# Designing a minibinder against a SnoaL-like domain

The target was a bacterial SnoaL-like domain-containing protein, possibly one domain of a longer chain.

Target sequence: MVGVGIRVLRAARESALTSARNEILEVFANATGDRVVVRWMCSGSNNGMFGLPADGRPVKFSGIAIWRIENGRLAECWIERAALEAYRDLTSP

The binder was an 84-residue miniprotein.

Starting sequence: MSEPDPEKQKKAVEILKEFLDRMSSAESAEEMLEIIEDLMSESGVNLFAALEQIKAEDPRAFAAFEELAERYPERYAEYLRRYQ

Computed backbone of the complex, before any changes:
Amino acid sequence: MVGVGIRVLRAARESALTSARNEILEVFANATGDRVVVRWMCSGSNNGMFGLPADGRPVKFSGIAIWRIENGRLAECWIERAALEAYRDLTSP
Amino acid sequence: MSEPDPEKQKKAVEILKEFLDRMSSAESAEEMLEIIEDLMSESGVNLFAALEQIKAEDPRAFAAFEELAERYPERYAEYLRRYQ
């Protein structure tokens, strides 16, 4: 649970993306209901992502998270984002 | 070993969607902190008990907590005092 709290705290503080919008693309559980997957698309304006200049360029990247459920509660989370694609987009001429 | 459980599948999706809806509806750092505190309380962990581990594991997340707590000192003064 501490790892989940850490991830939420980071999201609350580290908005390097302004006007952010998250679109849920799909949500589904495994057969036993102890894992839930969300795939989403995030978009917004660059405000210093990856330590790059805050140039306001449009940025868009997808994410996938696996959440573990225990005793009917969110217990753990693993997140992967398409950060390399976003970085390449932001550094291209 | 484990058999399919459609009722648990449905419930798990509902649990995650509710959490995601709360996070997307949060309009302030205080609202996000409430969601975090609720999540930790449901697992039997409070924010104070976790703060030493958060500071050690993710200094950037701890710095985020410090910045948010400075905006809401009435709510988090005890936590800030302990990290003097």
């Amino acid at each position: 649970m501490v790892g989940v709290g850490i991830r939420v705290l980071r999201a609350a503080r580290e908005s390097a993306l302004t006007s952010a919008r998250n679109e849920i693309l799909e949500v589904f559980a495994n057969a036993t209901g102890d894992r839930v997957v969300v795939r989403w698309m995030c978009s917004g304006s660059n405000n210093g992502m990856f330590g790059l200049p805050a140039d306001g360029r449009p940025v868009k990247f997808s994410g996938i998270a696996i959440w573990r459920i225990e005793n009917g509660r969110l217990a753990e989370c693993w997140i992967e984002r398409a950060a390399l694609e976003a970085y390449r987009d932001l550094t291209s001429p | 070993m484990s058999e399919p459980d459609p009722e648990k599948q449905k419930k798990a999706v509902e649990i995650l969607k509710e959490f995601l809806d709360r996070m997307s509806s949060a309009e302030s750092a205080e609202e996000m902190l409430e969601i975090i505190e609720d999540l930790m309380s449901e697992s039997g962990v409070n924010l104070f008990a976790a703060l030493e581990q958060i500071k050690a594991e993710d200094p950037r997340a701890f710095a985020a907590f410090e910045e948010l707590a400075e905006r809401y000192p009435e709510r988090y003064a005890e936590y800030l005092r302990r990290y003097q």

The site lay mainly on the target's strands. The binder's first helix covered a hydrophobic patch formed by target V27, F28, V36, V38, W67, I69 and L74, while its N-terminus ran along the target loop from N30 to G33. All structures and binding effects here were model predictions, so experiments might show something different.

Each round made one or two replacements in the incumbent, the best design so far. Replacements always refer to the binder.

## The N-terminal loop, first helix and connecting loop

Round 1 tested E3D, which, per the model, probably did not alter affinity. Glutamate and aspartate alike only grazed target T32, so shortening this acidic loop residue gave up little. The pose shifted and binder Q9 left target N30, and the starting design remained the incumbent.

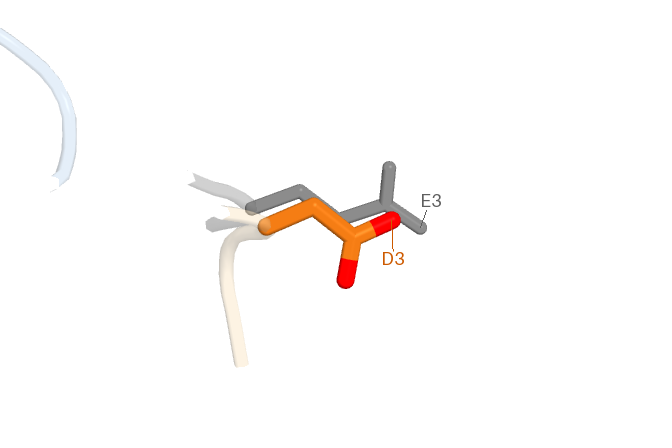
E3D is shown with the old side chain gray and the new one orange; target residues, blue in close-ups, are too distant to appear. Each close-up shows one of several predicted models, with close polar atoms joined by dashes; a bond that most other predictions lack is treated as absent in the text.

Round 2 brought M32P+S43G, which greatly worsened predicted binding. Neither original residue held a steady target contact, yet the variant could not be placed reliably. Proline may have disrupted the second helix, or glycine loosened the following loop, but the pair could not be separated.

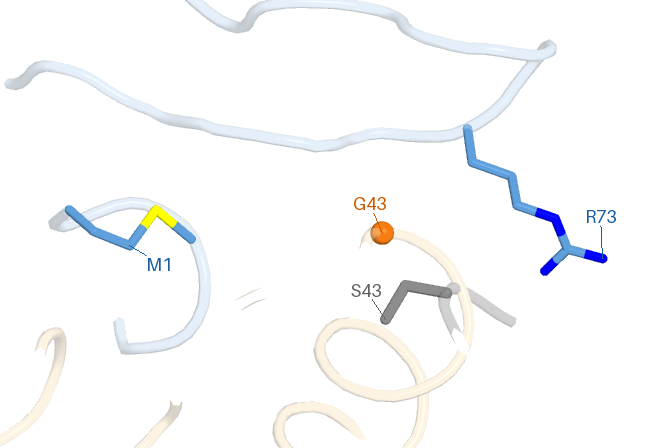
S43G is shown with target M1 and R73.

Engineered into the incumbent in round 3, A12P+L33M sharply loosened modelled binding. Binder A12 had rested against target G33, while binder L33 had no stable contact. No dependable pose emerged. Proline lacks the amide hydrogen that a helix needs, making it a plausible but unproven culprit.

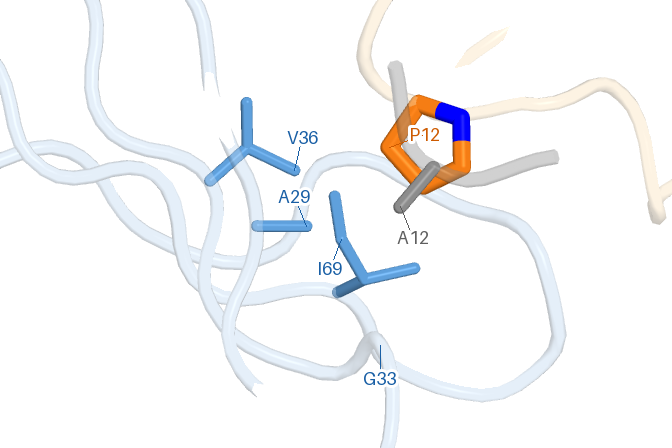
A12P is shown with target A29, G33, V36 and I69.

A12M+D58Q, applied in round 4, yielded a much looser predicted binder. Again the placement was uncertain, and binder D58 had made no lasting contact. Methionine suits helices, so the two rounds together suggested that the space by target G33 favored alanine's small size, although neither isolated position 12.

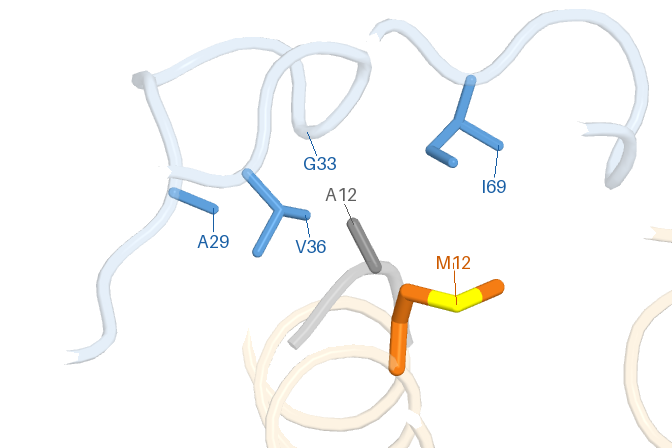
A12M is shown with target A29, G33, V36 and I69.

Round 5 combined F19I+I36N, and the predicted outcome was a large loss of affinity. Binder F19 had lain against target W67 and L74, whereas binder I36 had no steady partner on the target. The model found no convincing complex. Losing the aromatic ring could explain this, as could putting a polar residue where the binder's fold needed a hydrophobic one.

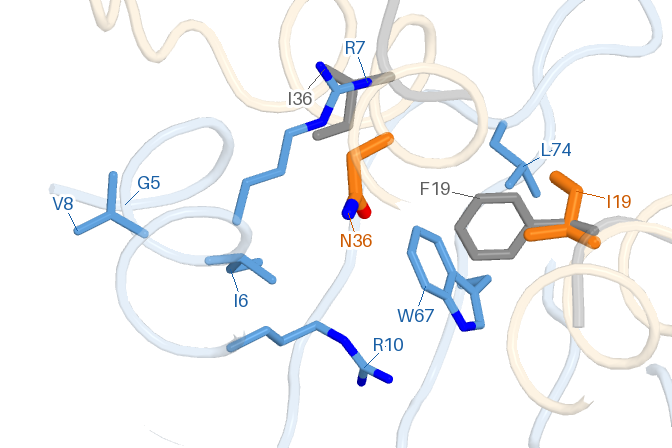
F19I+I36N is shown with target residues including R7, V8, W67 and L74.

Round 6 tested E42F+Q53D, which, per the model, probably lowered affinity a great deal. Binder E42 had leaned on target R73 and hydrogen-bonded to it through the backbone, while binder Q53 had no consistent contact. With no trustworthy pose, the blame could not be divided between a bulky ring in the loop and aspartate, a poor helix former, in the third helix.

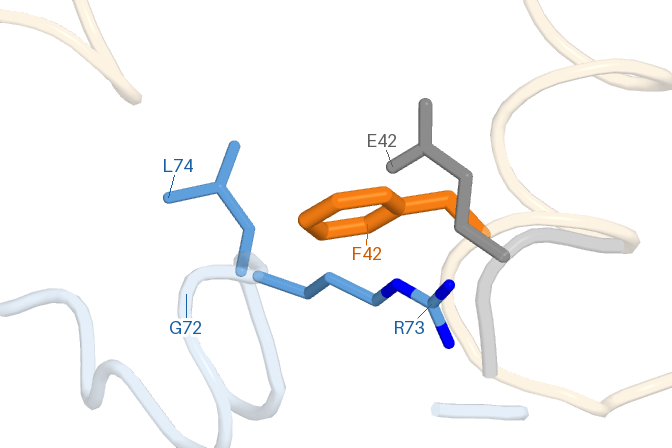
E42F, laid onto the earlier pose, is shown with target G72, R73 and L74.

Round 7 brought V13A, which markedly worsened predicted binding. Valine had nestled against target V27 and F28, and alanine left the binder without a well-defined pose. This replacement stood alone, so it suggested that valine's two methyl groups supplied important hydrophobic packing.

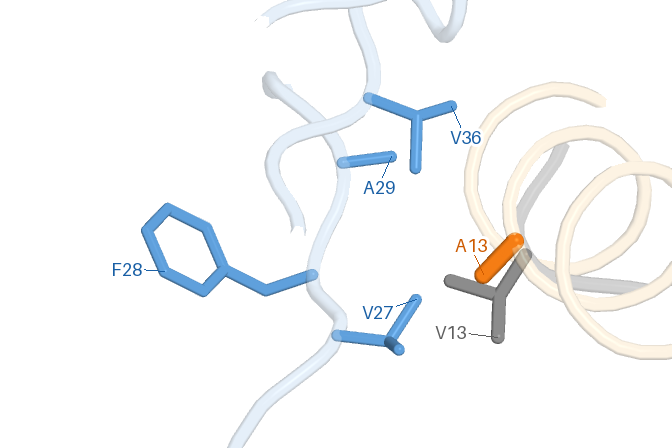
V13A is shown with target V27, F28, A29 and V36.

## The third helix and the surrounding contacts

Engineered into the incumbent in round 8, E42P+E57M tightened predicted binding. Binder E57 had made no steady contact, but methionine packed against target W40 and its backbone hydrogen-bonded to target N22. A flexible, nonpolar side chain plausibly suited the tryptophan ring better than a carboxylate did.

Proline at 42 only brushed target R73, but in the shifted pose the backbones of binder E37 and M40 bonded to that arginine. Binder L39 traded its packing on target L74 for a backbone hydrogen bond. Neither replacement could be credited alone, and both were carried forward in the new incumbent.

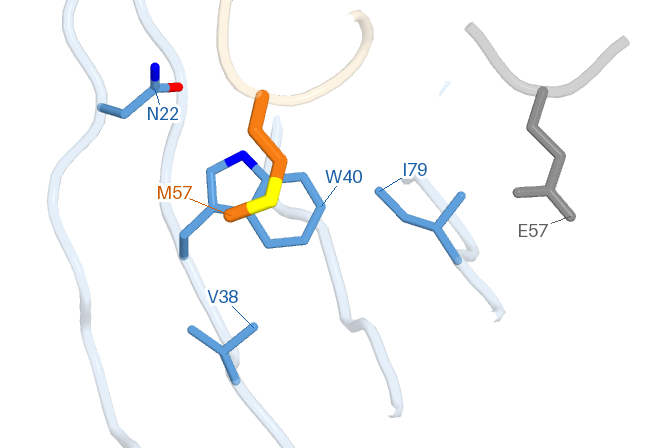
E57M, with the old binder laid onto the new pose, is shown with target N22, V38, W40 and I79.

L16V+L20E, applied in round 9, yielded a binder predicted to be about equivalent to the incumbent. Valine at 16 kept target V36 and W67 but lost V38 and L74, and glutamate at 20 lay against target I24 as leucine had. The pose moved, and new contacts, including binder M57 with target F61 and R81, may have offset the thinner packing. The pair was not kept.

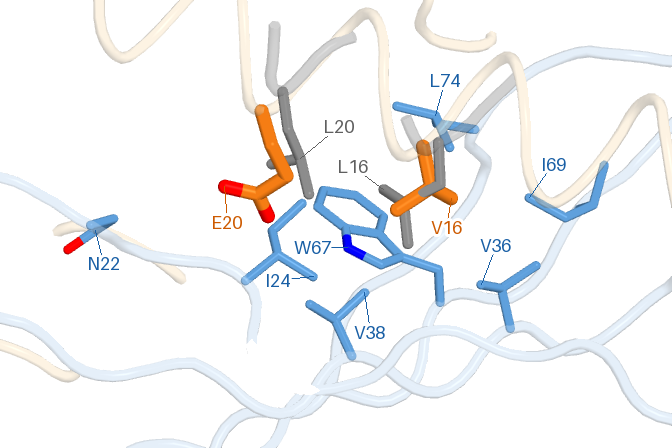
L16V+L20E is shown with target residues including I24, V36, V38, W67 and L74.

Round 10 combined S41F+I54Y, and the predicted outcome was essentially no change in affinity. Binder S41 had shared a backbone hydrogen bond with target L74 and touched A75, whereas phenylalanine merely skimmed target R73. Tyrosine at 54 lost isoleucine's contact with target W67. Gains elsewhere, such as binder I15 against target I69, perhaps compensated, and the incumbent stayed.

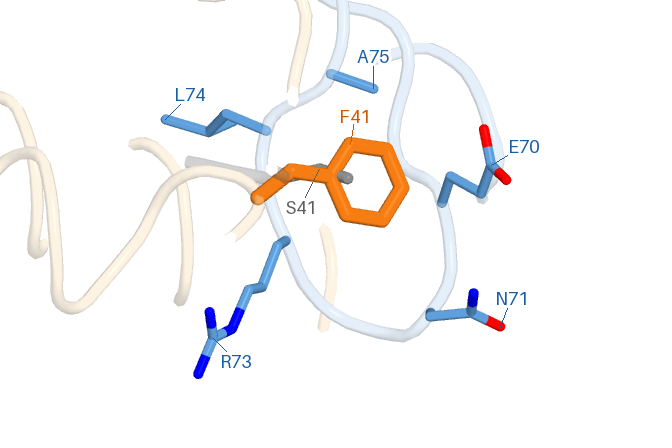
S41F is shown with target E70, N71, R73, L74 and A75.

Round 11 tested Q53E, which, per the model, probably left affinity about the same. In the incumbent, glutamine touched target C77 and I79. Glutamate kept I79, gave up C77 and formed a salt bridge with target R81. Such charge pairs often gain little because both partners must shed water, and this one was not retained.

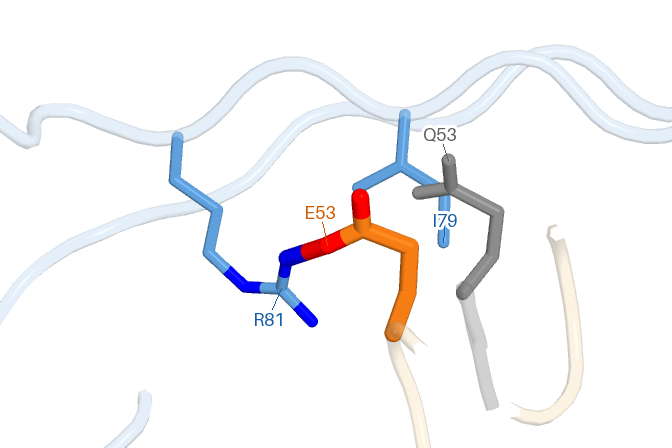
Q53E, with the old binder laid onto the new pose, is shown with target I79 and R81.

Round 12 brought Q53L+A63E, which also left predicted binding much as it was. Leucine moved from glutamine's partners to target W40 and W67, while glutamate at 63 lost alanine's contact with target V8. A gain and a loss may have cancelled, or position 53 may simply have been tolerant. Neither replacement was adopted.

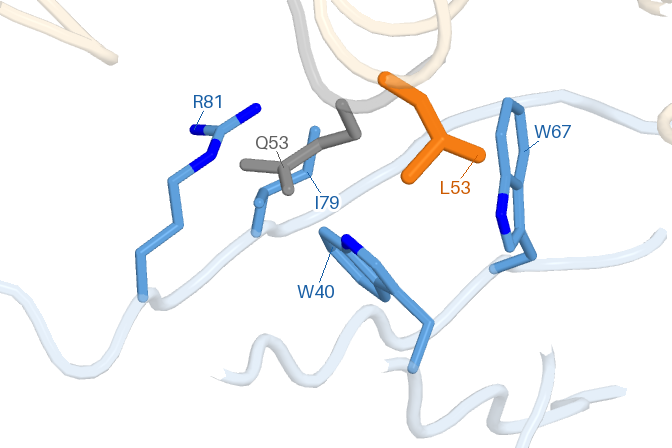
Q53L, with the old binder laid onto the new pose, is shown with target W40, W67, I79 and R81.

Engineered into the incumbent in round 13, I54F roughly preserved modelled binding. The ring abandoned target W67 and only grazed N22, while the backbone of binder A56 gained hydrogen bonds to target S15 and L17. As in round 10, the contact made by isoleucine appeared replaceable, but the incumbent stood.

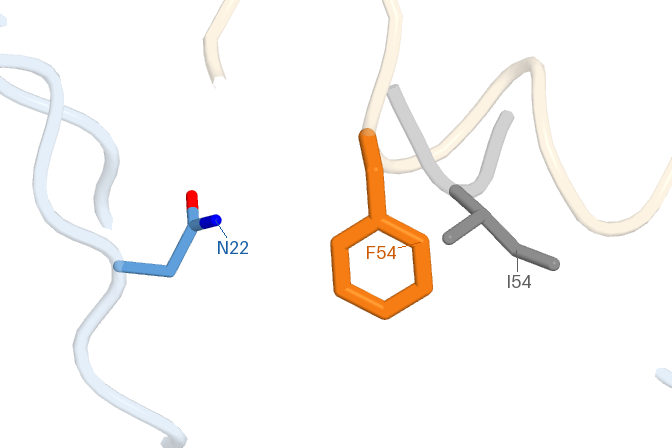
I54F, with the old binder laid onto the new pose, is shown with target N22.

## The strand edge and the neighboring loops

L39S, applied in round 14, yielded a binder predicted to match the incumbent. Serine kept leucine's backbone-to-backbone hydrogen bond with target L74. That bond used no side-chain atoms, which probably explained why a small polar residue could stand in. Leucine was retained.

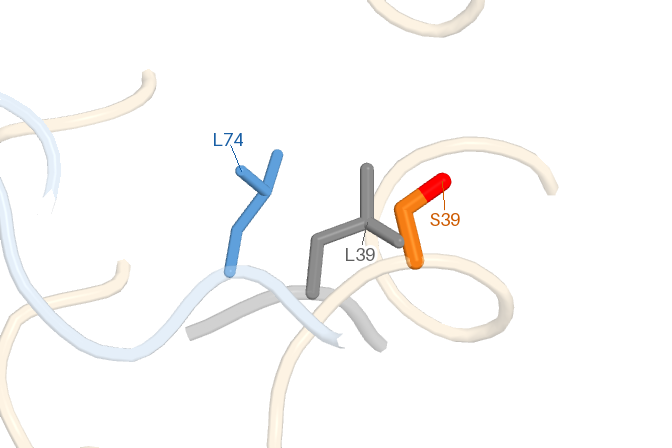
L39S is shown with target L74.

Round 15 introduced M40Y, and the predicted outcome was a large gain of affinity. Methionine had packed on target W67 and L74, with its backbone bonded to R73. Tyrosine hydrogen-bonded to W67 and packed on L74 and A75. Its ring offered a broad nonpolar face and its hydroxyl a polar partner, a combination that seemed to suit this spot.

The pose also shifted. Binder V45 gained a backbone hydrogen bond with target A75, binder A12 reached target I69, and binder I15 moved from target G72 and L74 to R73. The improvement belonged to this single replacement, though perhaps partly through those rearrangements. M40Y joined E42P+E57M in the incumbent.

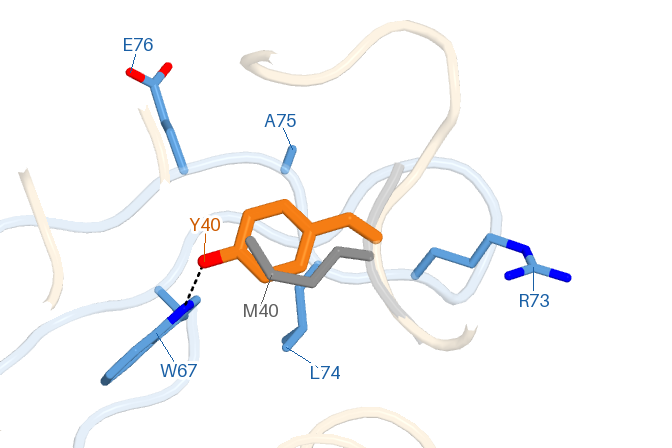
M40Y is shown with target W67, R73, L74, A75 and E76.

Round 16 tested K8Y, which, per the model, probably lowered affinity severely. Lysine had scarcely touched target T32 and G33, whereas tyrosine pressed on G33. In the altered pose, binder Q9 switched its hydrogen bond from the backbone of target A31 to that of N30, and binder A12 and I15 lost target I69 and R73, respectively. The added bulk seemed to have pushed the first helix out of position.

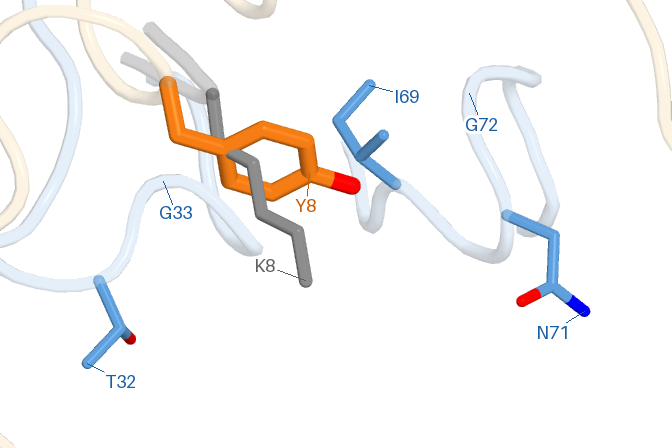
K8Y is shown with target T32, G33, I69, N71 and G72.

Round 17 brought V45F, which worsened predicted binding. Valine had packed on target E76 and paired its backbone with target A75, but phenylalanine held no stable contact. The larger ring may have kept the loop from lying along the strand, showing how a side chain could cost a backbone bond.

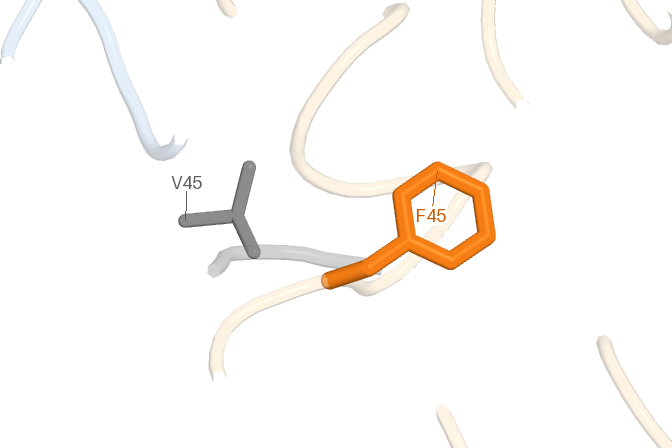
V45F is shown with the old binder laid onto the new pose and no target residue near enough to draw.

Engineered into the incumbent in round 18, K8L+V45K loosened modelled binding. Leucine at 8 still only brushed target T32 and G33, and lysine at 45 retained valine's contacts with target A75 and E76, so the local contacts did not explain the decline. The pose shifted, however, and binder Y40 lost its hydrogen bond to target W67 while binder L20 left target V38. Either replacement could have been responsible.

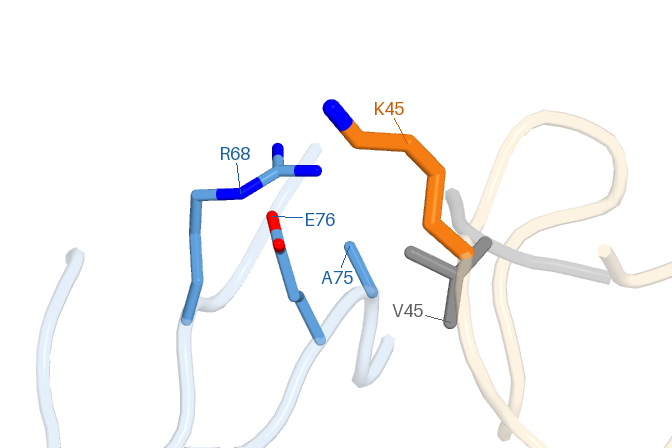
V45K is shown with target R68, A75 and E76.

K17F+L39E, applied in round 19, yielded a far looser predicted binder. Phenylalanine kept lysine's contact with target V27 and added I24, and glutamate preserved the backbone bond to target L74. Yet the pose changed, parting binder V13 from target F28, binder A12 from target I69 and binder I15 from target R73. A displaced first helix was a plausible cause, though neither replacement was isolated.

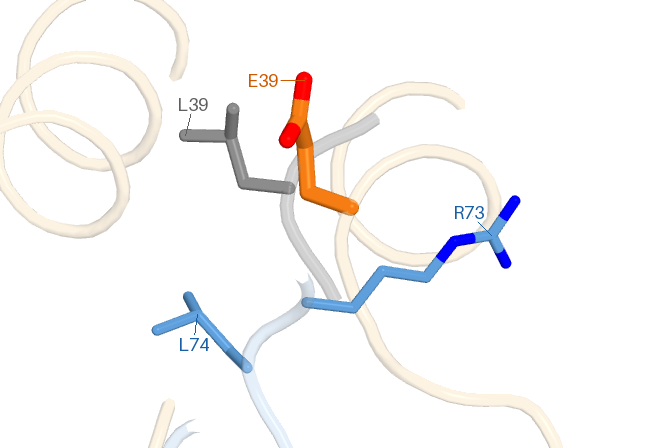
L39E is shown with target R73 and L74.

## The interface as a whole

The best design was the round 15 incumbent, carrying M40Y+E42P+E57M. It was predicted to bind far better than the start, and its interface was modelled with confidence.

Final sequence: MSEPDPEKQKKAVEILKEFLDRMSSAESAEEMLEIIEDLYSPSGVNLFAALEQIKAMDPRAFAAFEELAERYPERYAEYLRRYQ

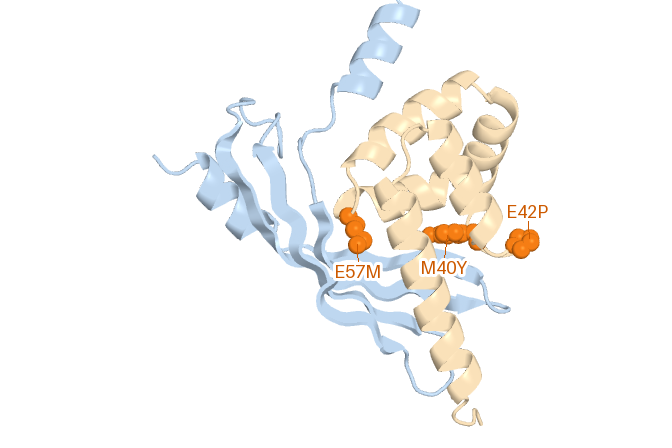
The final complex is shown with the target pale blue, the binder pale orange and the side chains that differ from the start as orange spheres.

The predictions favored a first helix with nonpolar side chains fitted to the target's hydrophobic patch. Binder V13 against target V27 and F28 had the clearest support. Binder F19 covered target W67 and L74, and binder A12 appeared best left small, although both were changed only in pairs. Binder L16 and L20 tolerated a joint replacement.

Along the strand edge, the predictions favored tyrosine at binder position 40, packing on target L74 and A75 and hydrogen-bonding to W67. Backbone bonds from binder L39, S41 and V45 to target L74 and A75 accompanied it, with valine preferred at 45. Methionine at 57 against target W40 was favored together with proline at 42, while positions 53 and 54 accepted several side chains without predicted benefit.

The predictions disfavored shrinking binder V13, placing a bulky ring at 8 or 45 and, less certainly, putting proline inside the first two helices. A new contact offered no predicted advantage when it came with the loss of the first helix's established packing.